Biochemist: We start with an antibody Fv designed against acylphosphatase from Fervidobacterium nodosum.

The target: MLEVWKKWNVRGVVQGVGFRHFVKNVARAIGVRGYVKNEDDGSVTIVAGGNDEQIKELFRRIMEGNGWSYISDYDEIDLPKQEYKDFHVEF

The starting design: VH: EVQLVQSGAEVKKPGASVKVSCKASGYTITDYQTHWVRQAPGQGLEWIGYIFIKAGIITYARKFQGRVTMTADTSTSTVYMELSSLRSEDTAVYYCARFGEDEGLEFEYWGQGTLVTVSS VL: DVQVTQSPSSLSASVGDRVTITCRSSQSLLDSYVNNYISWYLHKPGKAPQLLIYEISNRASGVPDRFSGSGSGTDFTLTISSLQPEDFATYYCQQVLKGTITFGQGTKVEIK

Predicted starting complex, target first:
Amino acid sequence: MLEVWKKWNVRGVVQGVGFRHFVKNVARAIGVRGYVKNEDDGSVTIVAGGNDEQIKELFRRIMEGNGWSYISDYDEIDLPKQEYKDFHVEF
Amino acid sequence: EVQLVQSGAEVKKPGASVKVSCKASGYTITDYQTHWVRQAPGQGLEWIGYIFIKAGIITYARKFQGRVTMTADTSTSTVYMELSSLRSEDTAVYYCARFGEDEGLEFEYWGQGTLVTVSS
Amino acid sequence: DVQVTQSPSSLSASVGDRVTITCRSSQSLLDSYVNNYISWYLHKPGKAPQLLIYEISNRASGVPDRFSGSGSGTDFTLTISSLQPEDFATYYCQQVLKGTITFGQGTKVEIK
């Protein structure tokens, strides 16, 4: 009962700037499972699962950005347990 | 299929300007950065900068700041790079390039190149 | 500004030789997670550059397995395990850091 699942929707300059690839690399390095997806409205959705420390570290690092992205705001919701084995880019 | 097709070779005198076009097909140019890279004879690849229309961002390498202008015409899916105050050292093949589909940071797609010759 | 230096500037080799090219960055590419954006390109006169390796060690689609990349920190290596006739070209490493792109000066691989 130590797993946390979150969904974030991030907005700003987040598409076309290498952001999904950046999120995937950070998540895999930490050991977070889930996915990242561009949305039609220009936002990016991130579904992430791991322990509390992993989820906090992922969020901290993606909010810092990759040098091309800029996050103007975000939403966060809790999710029930999901069944992802790794972290990938959804299309 | 993604393709980048550039305008033809140019011969210019020192002090003139040149405007090279890069026509994209197979994708929407507002959604991707378009980068420019050149190679002078006997020299390596040199990054010039990029334009990203959706974000309203244009970035030039320090060496070219003040002499390069990048613009786009979305109705023709074409990006332009203009280099002013030309010198003989600007003789090069100029390439447009785009990152790959997964938003990696490597140039997967390249135009065929445009030779610009600056001679007195 | 980041400087990226390749070694050697040129080399002569025969078909079948093992070739090693190194790339050194003036700044560490290590961040906690994602500053290892090293790519390698092949370039022949009259043709556009061709992506070979991305993110240090991943082969691009269609690139033969004789090409491999490795490295960490400031030092990175492209290896061609058994040189083929089509591999005589100039090779460039590329570093991406904070919204800028820097190429090494190139390594020309010539037939002996």

How does it sit?

Structural biologist: The structures are computer models, and the binding effects are predicted from them, not measured. Numbering is sequential along each chain; binder residues carry VH or VL, and all others are the target's.

VH covers the target's V13 to R20, with VH A55 against V13, VH F52 against G16 and V17, and VH E103 paired with R20. Both chains gather around W68, a tryptophan in a target loop. CDR-L1 lies against the helices, where VH gives way to VL Y33 and a salt bridge between VL D31 and R61.

Biochemist: The first round combines VH Q33M and VL V34I. Is that binder weaker or stronger?

Structural biologist: The glutamine hydrogen-bonds to the G16 backbone and rests against W68, while the valine touches F22. Predicted binding is about the same, so neither swap is kept. Methionine trades the hydrogen bond for contact with V17, and isoleucine also reaches N25 and V26. The extra packing apparently brings no net gain.

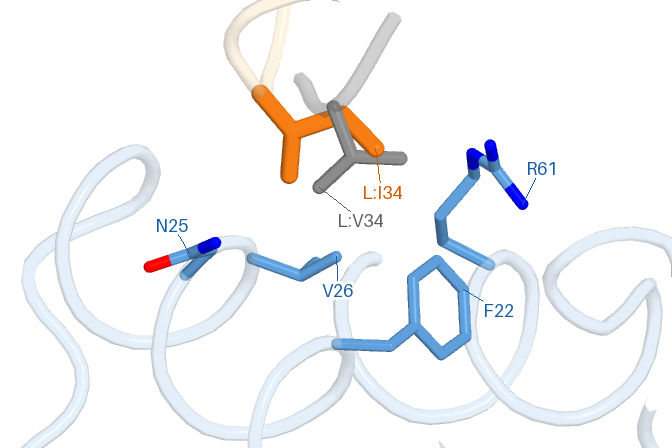
VL V34I near target F22, N25 and V26, with the old side chain gray, the new one orange and target residues blue. Each close-up shows one of several predicted models, with close polar atoms joined by dashes; the text counts only contacts that most of the models share.

Biochemist: Are VH E103D and VL V34L likely to reinforce the interaction?

Structural biologist: The glutamate, in CDR-H3, bonds to the G16 backbone, lies against G18 and forms the R20 salt bridge; the valine touches F22. Yes, reinforcement is predicted, and both swaps enter the best design so far. Aspartate keeps those contacts and adds a hydrogen bond to the R20 backbone, while leucine only grazes N66 and VL D31 loses its salt bridge. The shorter acid may fit the backbone better, but neither swap can be credited alone.

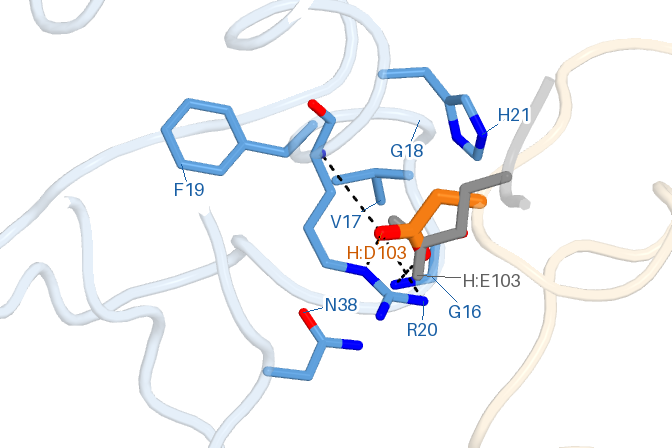
VH E103D beside the target stretch from G16 to H21.

Biochemist: Does VL T100V weaken or strengthen the association?

Structural biologist: This CDR-L3 threonine just brushes W68. The swap is predicted to weaken it and is dropped. Valine brushes W68 too, and the R61 salt bridge returns, but hydrogen bonds disappear between the VL L97 backbone and W68, and between VH D103 and G16. The threonine hydroxyl may help shape the loop.

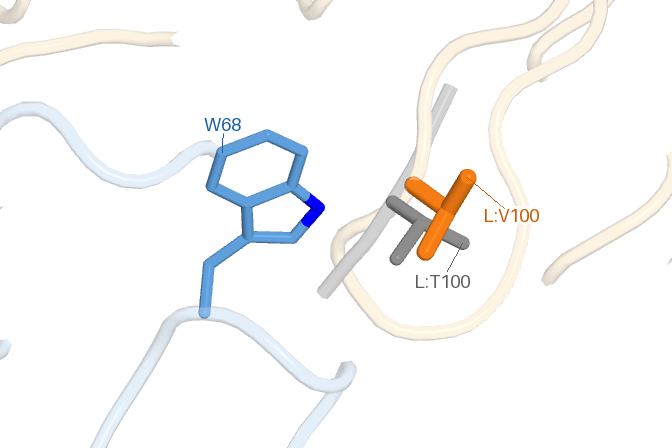
VL T100V next to target W68.

Biochemist: How would you rate VL L34G?

Structural biologist: The leucine, in CDR-L1, has only that glancing contact with N66. Harmful, by the prediction, so leucine stays. Glycine makes no lasting contact, and several VH contacts rearrange. So small a local loss hardly explains the result, though glycine may loosen the loop.

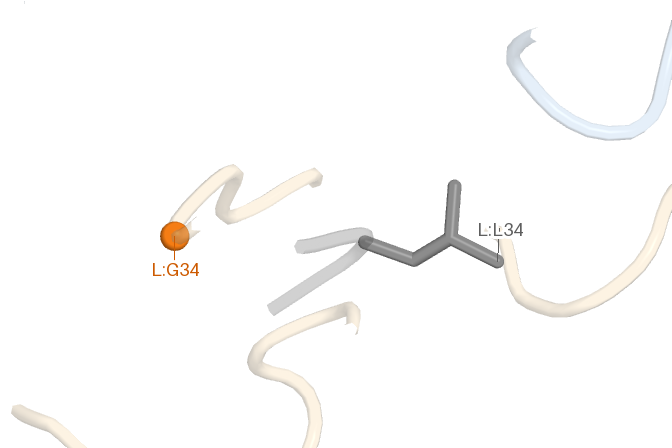
VL L34G, with the old binder laid onto the new pose and no target residue close enough to draw.

Biochemist: Weaker or stronger with VL V96S?

Structural biologist: That CDR-L3 valine leans against W68. Stronger, in the models, and the serine joins the best design so far. Its backbone now hydrogen-bonds to W68, while VH L105 regains contact with that ring and VH Q33 regains its bond to G16. A smaller side chain probably lets the tryptophan settle against the main chain.

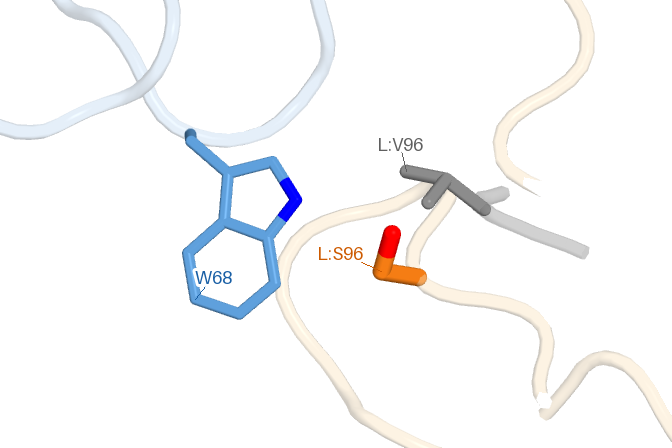
VL V96S beside target W68.

Biochemist: Is VH Q33M alone likely to reinforce the interaction?

Structural biologist: The CDR-H1 glutamine again bonds to the G16 backbone and touches W68. No, predicted binding is left about as it is, and glutamine stays. Methionine lies against V17 and W68, and VH F52 picks up V13. Nonpolar contact plausibly makes up for the missing hydrogen bond.

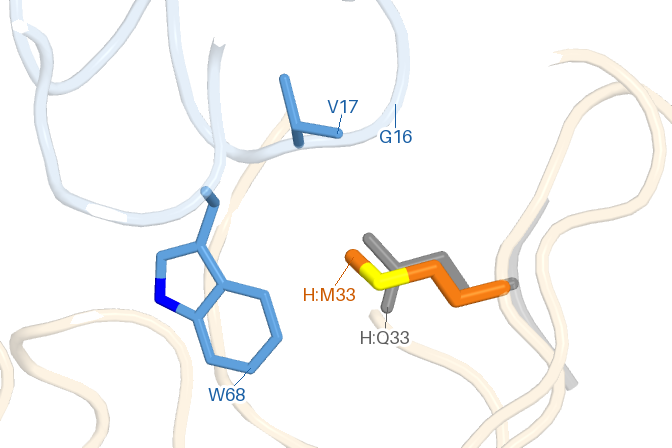
VH Q33M among target G16, V17 and W68.

Biochemist: Does VH E106Y with VL S32R weaken or strengthen the association?

Structural biologist: The CDR-H3 glutamate has no consistent target contact, and the CDR-L1 serine skims A29. The pair is predicted to weaken it and is set aside. Neither new side chain engages the target, although VH D103 gains a main-chain hydrogen bond with G18. The contacts don't explain the decline.

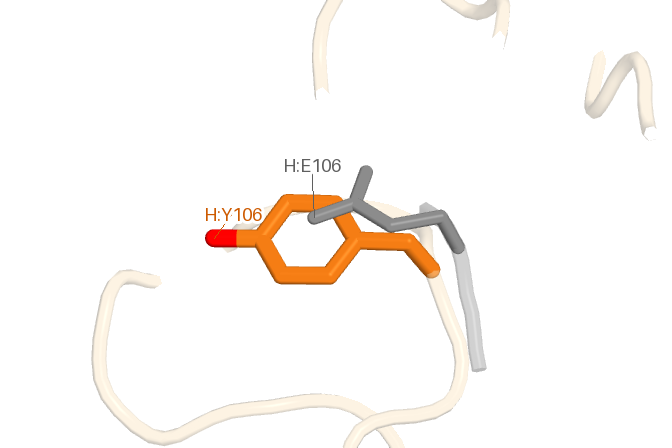
VH E106Y, with no target residue near enough to show.

Biochemist: What is your rating of VL L29F?

Structural biologist: This CDR-L1 leucine has no stable hold on the target. Most likely neutral for modelled binding, so it isn't carried forward. Phenylalanine finds no partner either, and the other contacts stay put, presumably because the position lies outside the interface.

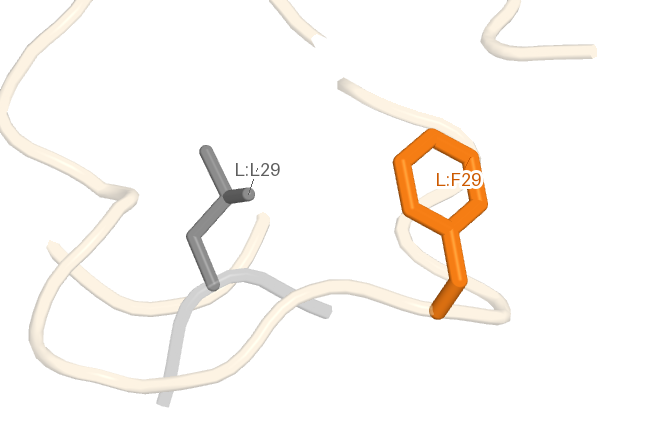
VL L29F, with the old binder overlaid on the new pose and no target residue within drawing range.

Biochemist: Is the binder weaker or stronger with VH D103N and VL L34W?

Structural biologist: In the best design so far, the aspartate bonds to the backbone of G18, F19 and R20 and pairs with the R20 side chain; the leucine rests on F22. Weaker is the prediction, and both swaps are dropped. Asparagine merely grazes H21, tryptophan touches F22 and G65, and VL S96 loses its bond to W68. I suspect the lost carboxylate, though this round can't separate the swaps.

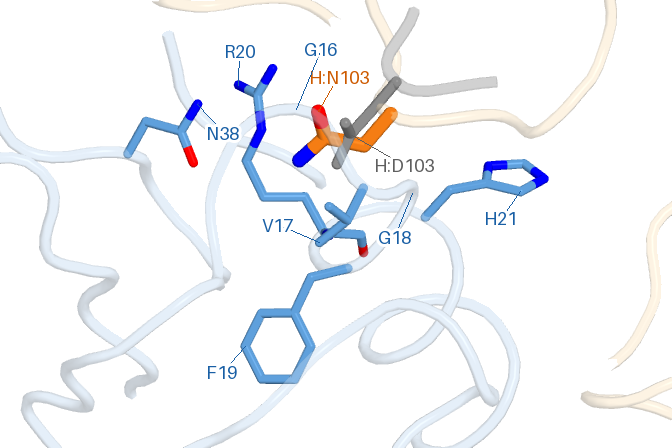
VH D103N alongside target G16 through H21.

Biochemist: Would VH D103T reinforce the interaction?

Structural biologist: It replaces the same aspartate, which holds G18 to R20 at the start of a helix. No, the interaction is expected to be undermined, so aspartate stays. Threonine only skims H21, and VH Q33 loses its bond to G16. A helix's first turn exposes backbone NH groups that suit a negative charge, and a neutral hydroxyl is probably a poor substitute.

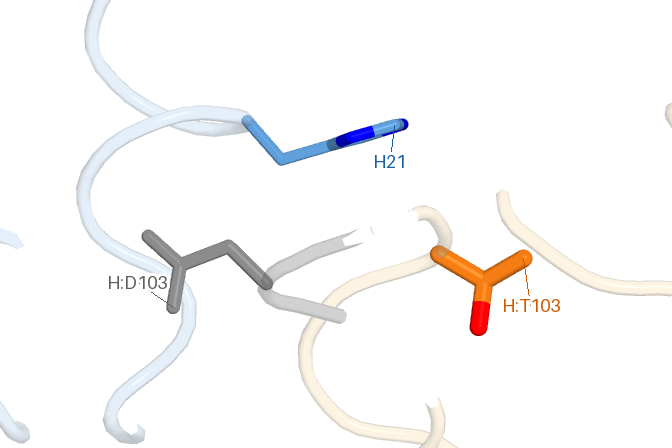
VH D103T near target H21, with the old binder laid onto the new pose.

Biochemist: Do VH G104S and VL Y37E together weaken or strengthen the association?

Structural biologist: The CDR-H3 glycine makes no regular contact, and the CDR-L1 tyrosine lightly touches F22 and N66. They weaken it in the models, and neither is kept. Serine stays unengaged, glutamate brushes H21 and N25, and the VL S96 bond to W68 goes. Losing either the glycine's flexibility or the aromatic ring could disturb the fit.

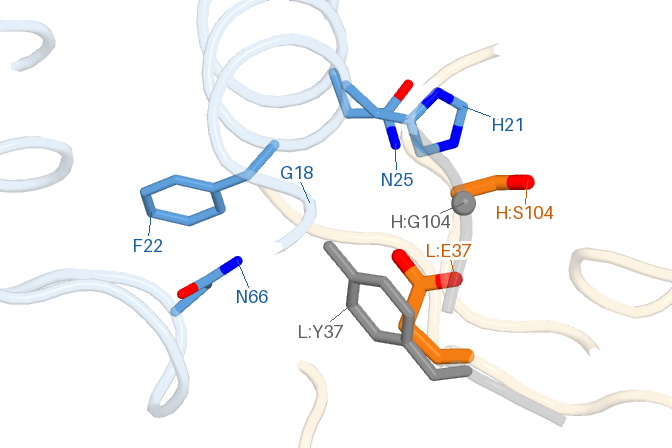
VL Y37E and VH G104S with target G18, H21, F22, N25 and N66.

Biochemist: How does VH A55L rate?

Structural biologist: The alanine, in CDR-H2, sits against V13 on a target strand. Most likely harmful to predicted binding, so alanine remains. Leucine touches the same valine and gains nothing else. The contacts offer no clear cause, though space may be tight.

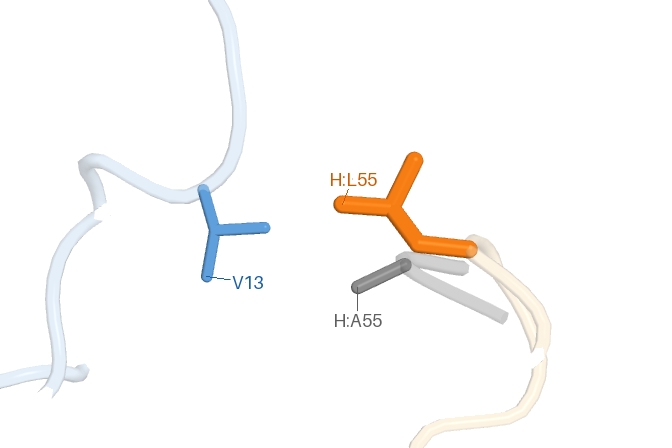
VH A55L beside target V13, with the old binder superimposed on the new pose.

Biochemist: Weaker or stronger with VH D103N by itself?

Structural biologist: The aspartate has its backbone hydrogen bonds and the R20 salt bridge. Predicted weaker, and the swap is dropped. Asparagine again has only a faint contact with H21, and VL S96 again loses its bond to W68. Since asparagine is nearly the same size as aspartate, charge is probably what matters.

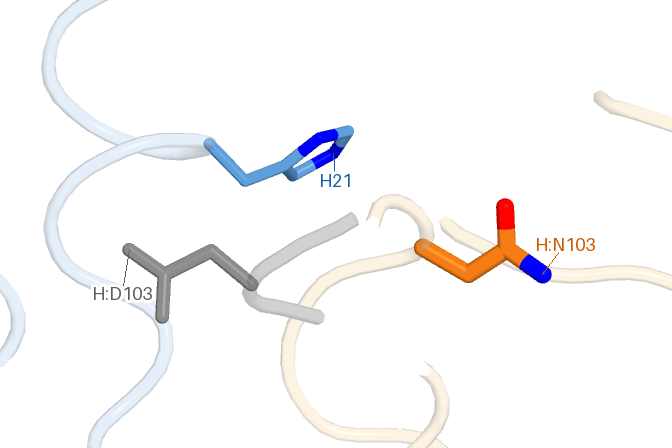
VH D103N near target H21, with the old binder overlaid on the new pose.

Biochemist: Is the interaction likely to be reinforced by VH Q33Y?

Structural biologist: The glutamine spans the G16 backbone and W68. No, the prediction has it severely undermined, so glutamine stays. Tyrosine touches V17 and W68 and bonds to the W68 backbone, but VL D31 loses R61, VL S96 loses its bond to W68, and VL G99 loses its bond to G67. Flexible methionine is tolerated here, so the rigid ring may be pushing the target away from VL.

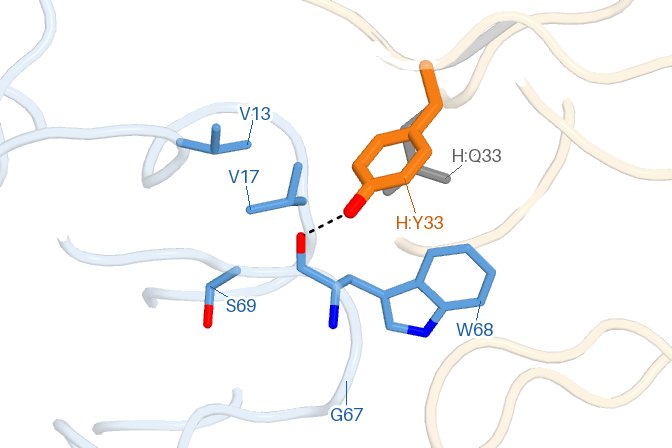
VH Q33Y among target V13, V17, G67 and W68, with the old binder laid onto the new pose.

Biochemist: Does VL G99L with VL T100I weaken or strengthen the association?

Structural biologist: In CDR-L3, the glycine shares a main-chain hydrogen bond with G67, and the threonine grazes W68. The pair greatly weakens the computed association and is discarded. Leucine keeps that bond and presses against G67 and W68, while isoleucine still only grazes W68. VL Y37 gains a bond to N66, but VL S96 loses its own to W68. Added bulk may unseat the tryptophan, though either swap could be responsible.

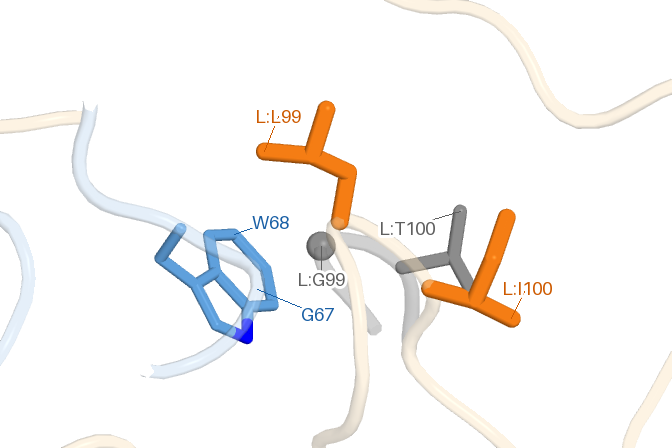
VL G99L and VL T100I beside target G67 and W68.

Biochemist: How would you rate VH H35I with VL Y33F?

Structural biologist: The CDR-H1 histidine touches W68. The tyrosine lies across V26, A29, I30, E57 and R61 and hydrogen-bonds to E57. Very harmful, by the prediction, and neither swap is kept. Isoleucine has no firm contact, phenylalanine loses I30 and E57, and VH contacts with V13, V17 and W68 fall away. Both the histidine ring and the tyrosine hydroxyl could matter, but their shares are unknown.

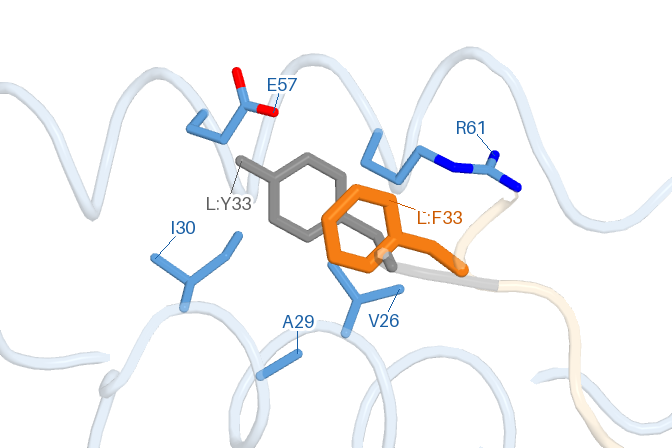
VL Y33F against target V26, A29, I30, E57 and R61.

Biochemist: Which design comes out best overall?

Structural biologist: The one carrying VH E103D, VL V34L and VL V96S. It is predicted to bind far better than the start, with moderate confidence in the modelled interface.

Its sequences: VH: EVQLVQSGAEVKKPGASVKVSCKASGYTITDYQTHWVRQAPGQGLEWIGYIFIKAGIITYARKFQGRVTMTADTSTSTVYMELSSLRSEDTAVYYCARFGEDDGLEFEYWGQGTLVTVSS VL: DVQVTQSPSSLSASVGDRVTITCRSSQSLLDSYLNNYISWYLHKPGKAPQLLIYEISNRASGVPDRFSGSGSGTDFTLTISSLQPEDFATYYCQQSLKGTITFGQGTKVEIK

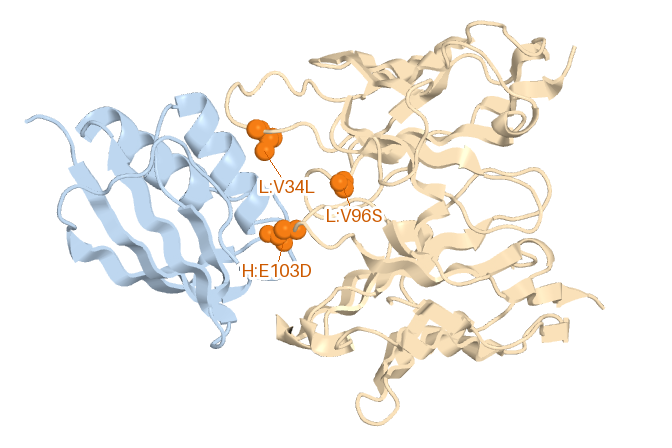
The whole final complex, with the target pale blue, the binder pale orange and side chains that differ from the start as orange spheres.

Biochemist: So what does this target want from a binder?

Structural biologist: The predictions favor a short acid at VH 103, meeting the G18 to R20 backbone and the charge of R20; neutral asparagine and threonine both fall short. They also favor an uncrowded pocket for W68, lined by VH H35, VH Y50, VH L105 and VL I101, with small VL S96 and VL G99 offering backbone hydrogen bonds to W68 and G67. VH 33 suits a flexible glutamine or methionine.

On the helices, the favored design keeps VL Y33 bonded to E57, VL D31 paired with R61, VL E55 bonded to H21 and VL L34 against F22. VH F52 and a small VH A55 supply nonpolar contact around V17 and V13.

The models argue against tyrosine at VH 33, leucine at VH 55, glycine at VL 34 and valine at VL 100. They also warn against adding bulk around W68, where new contacts can come at the cost of existing backbone hydrogen bonds.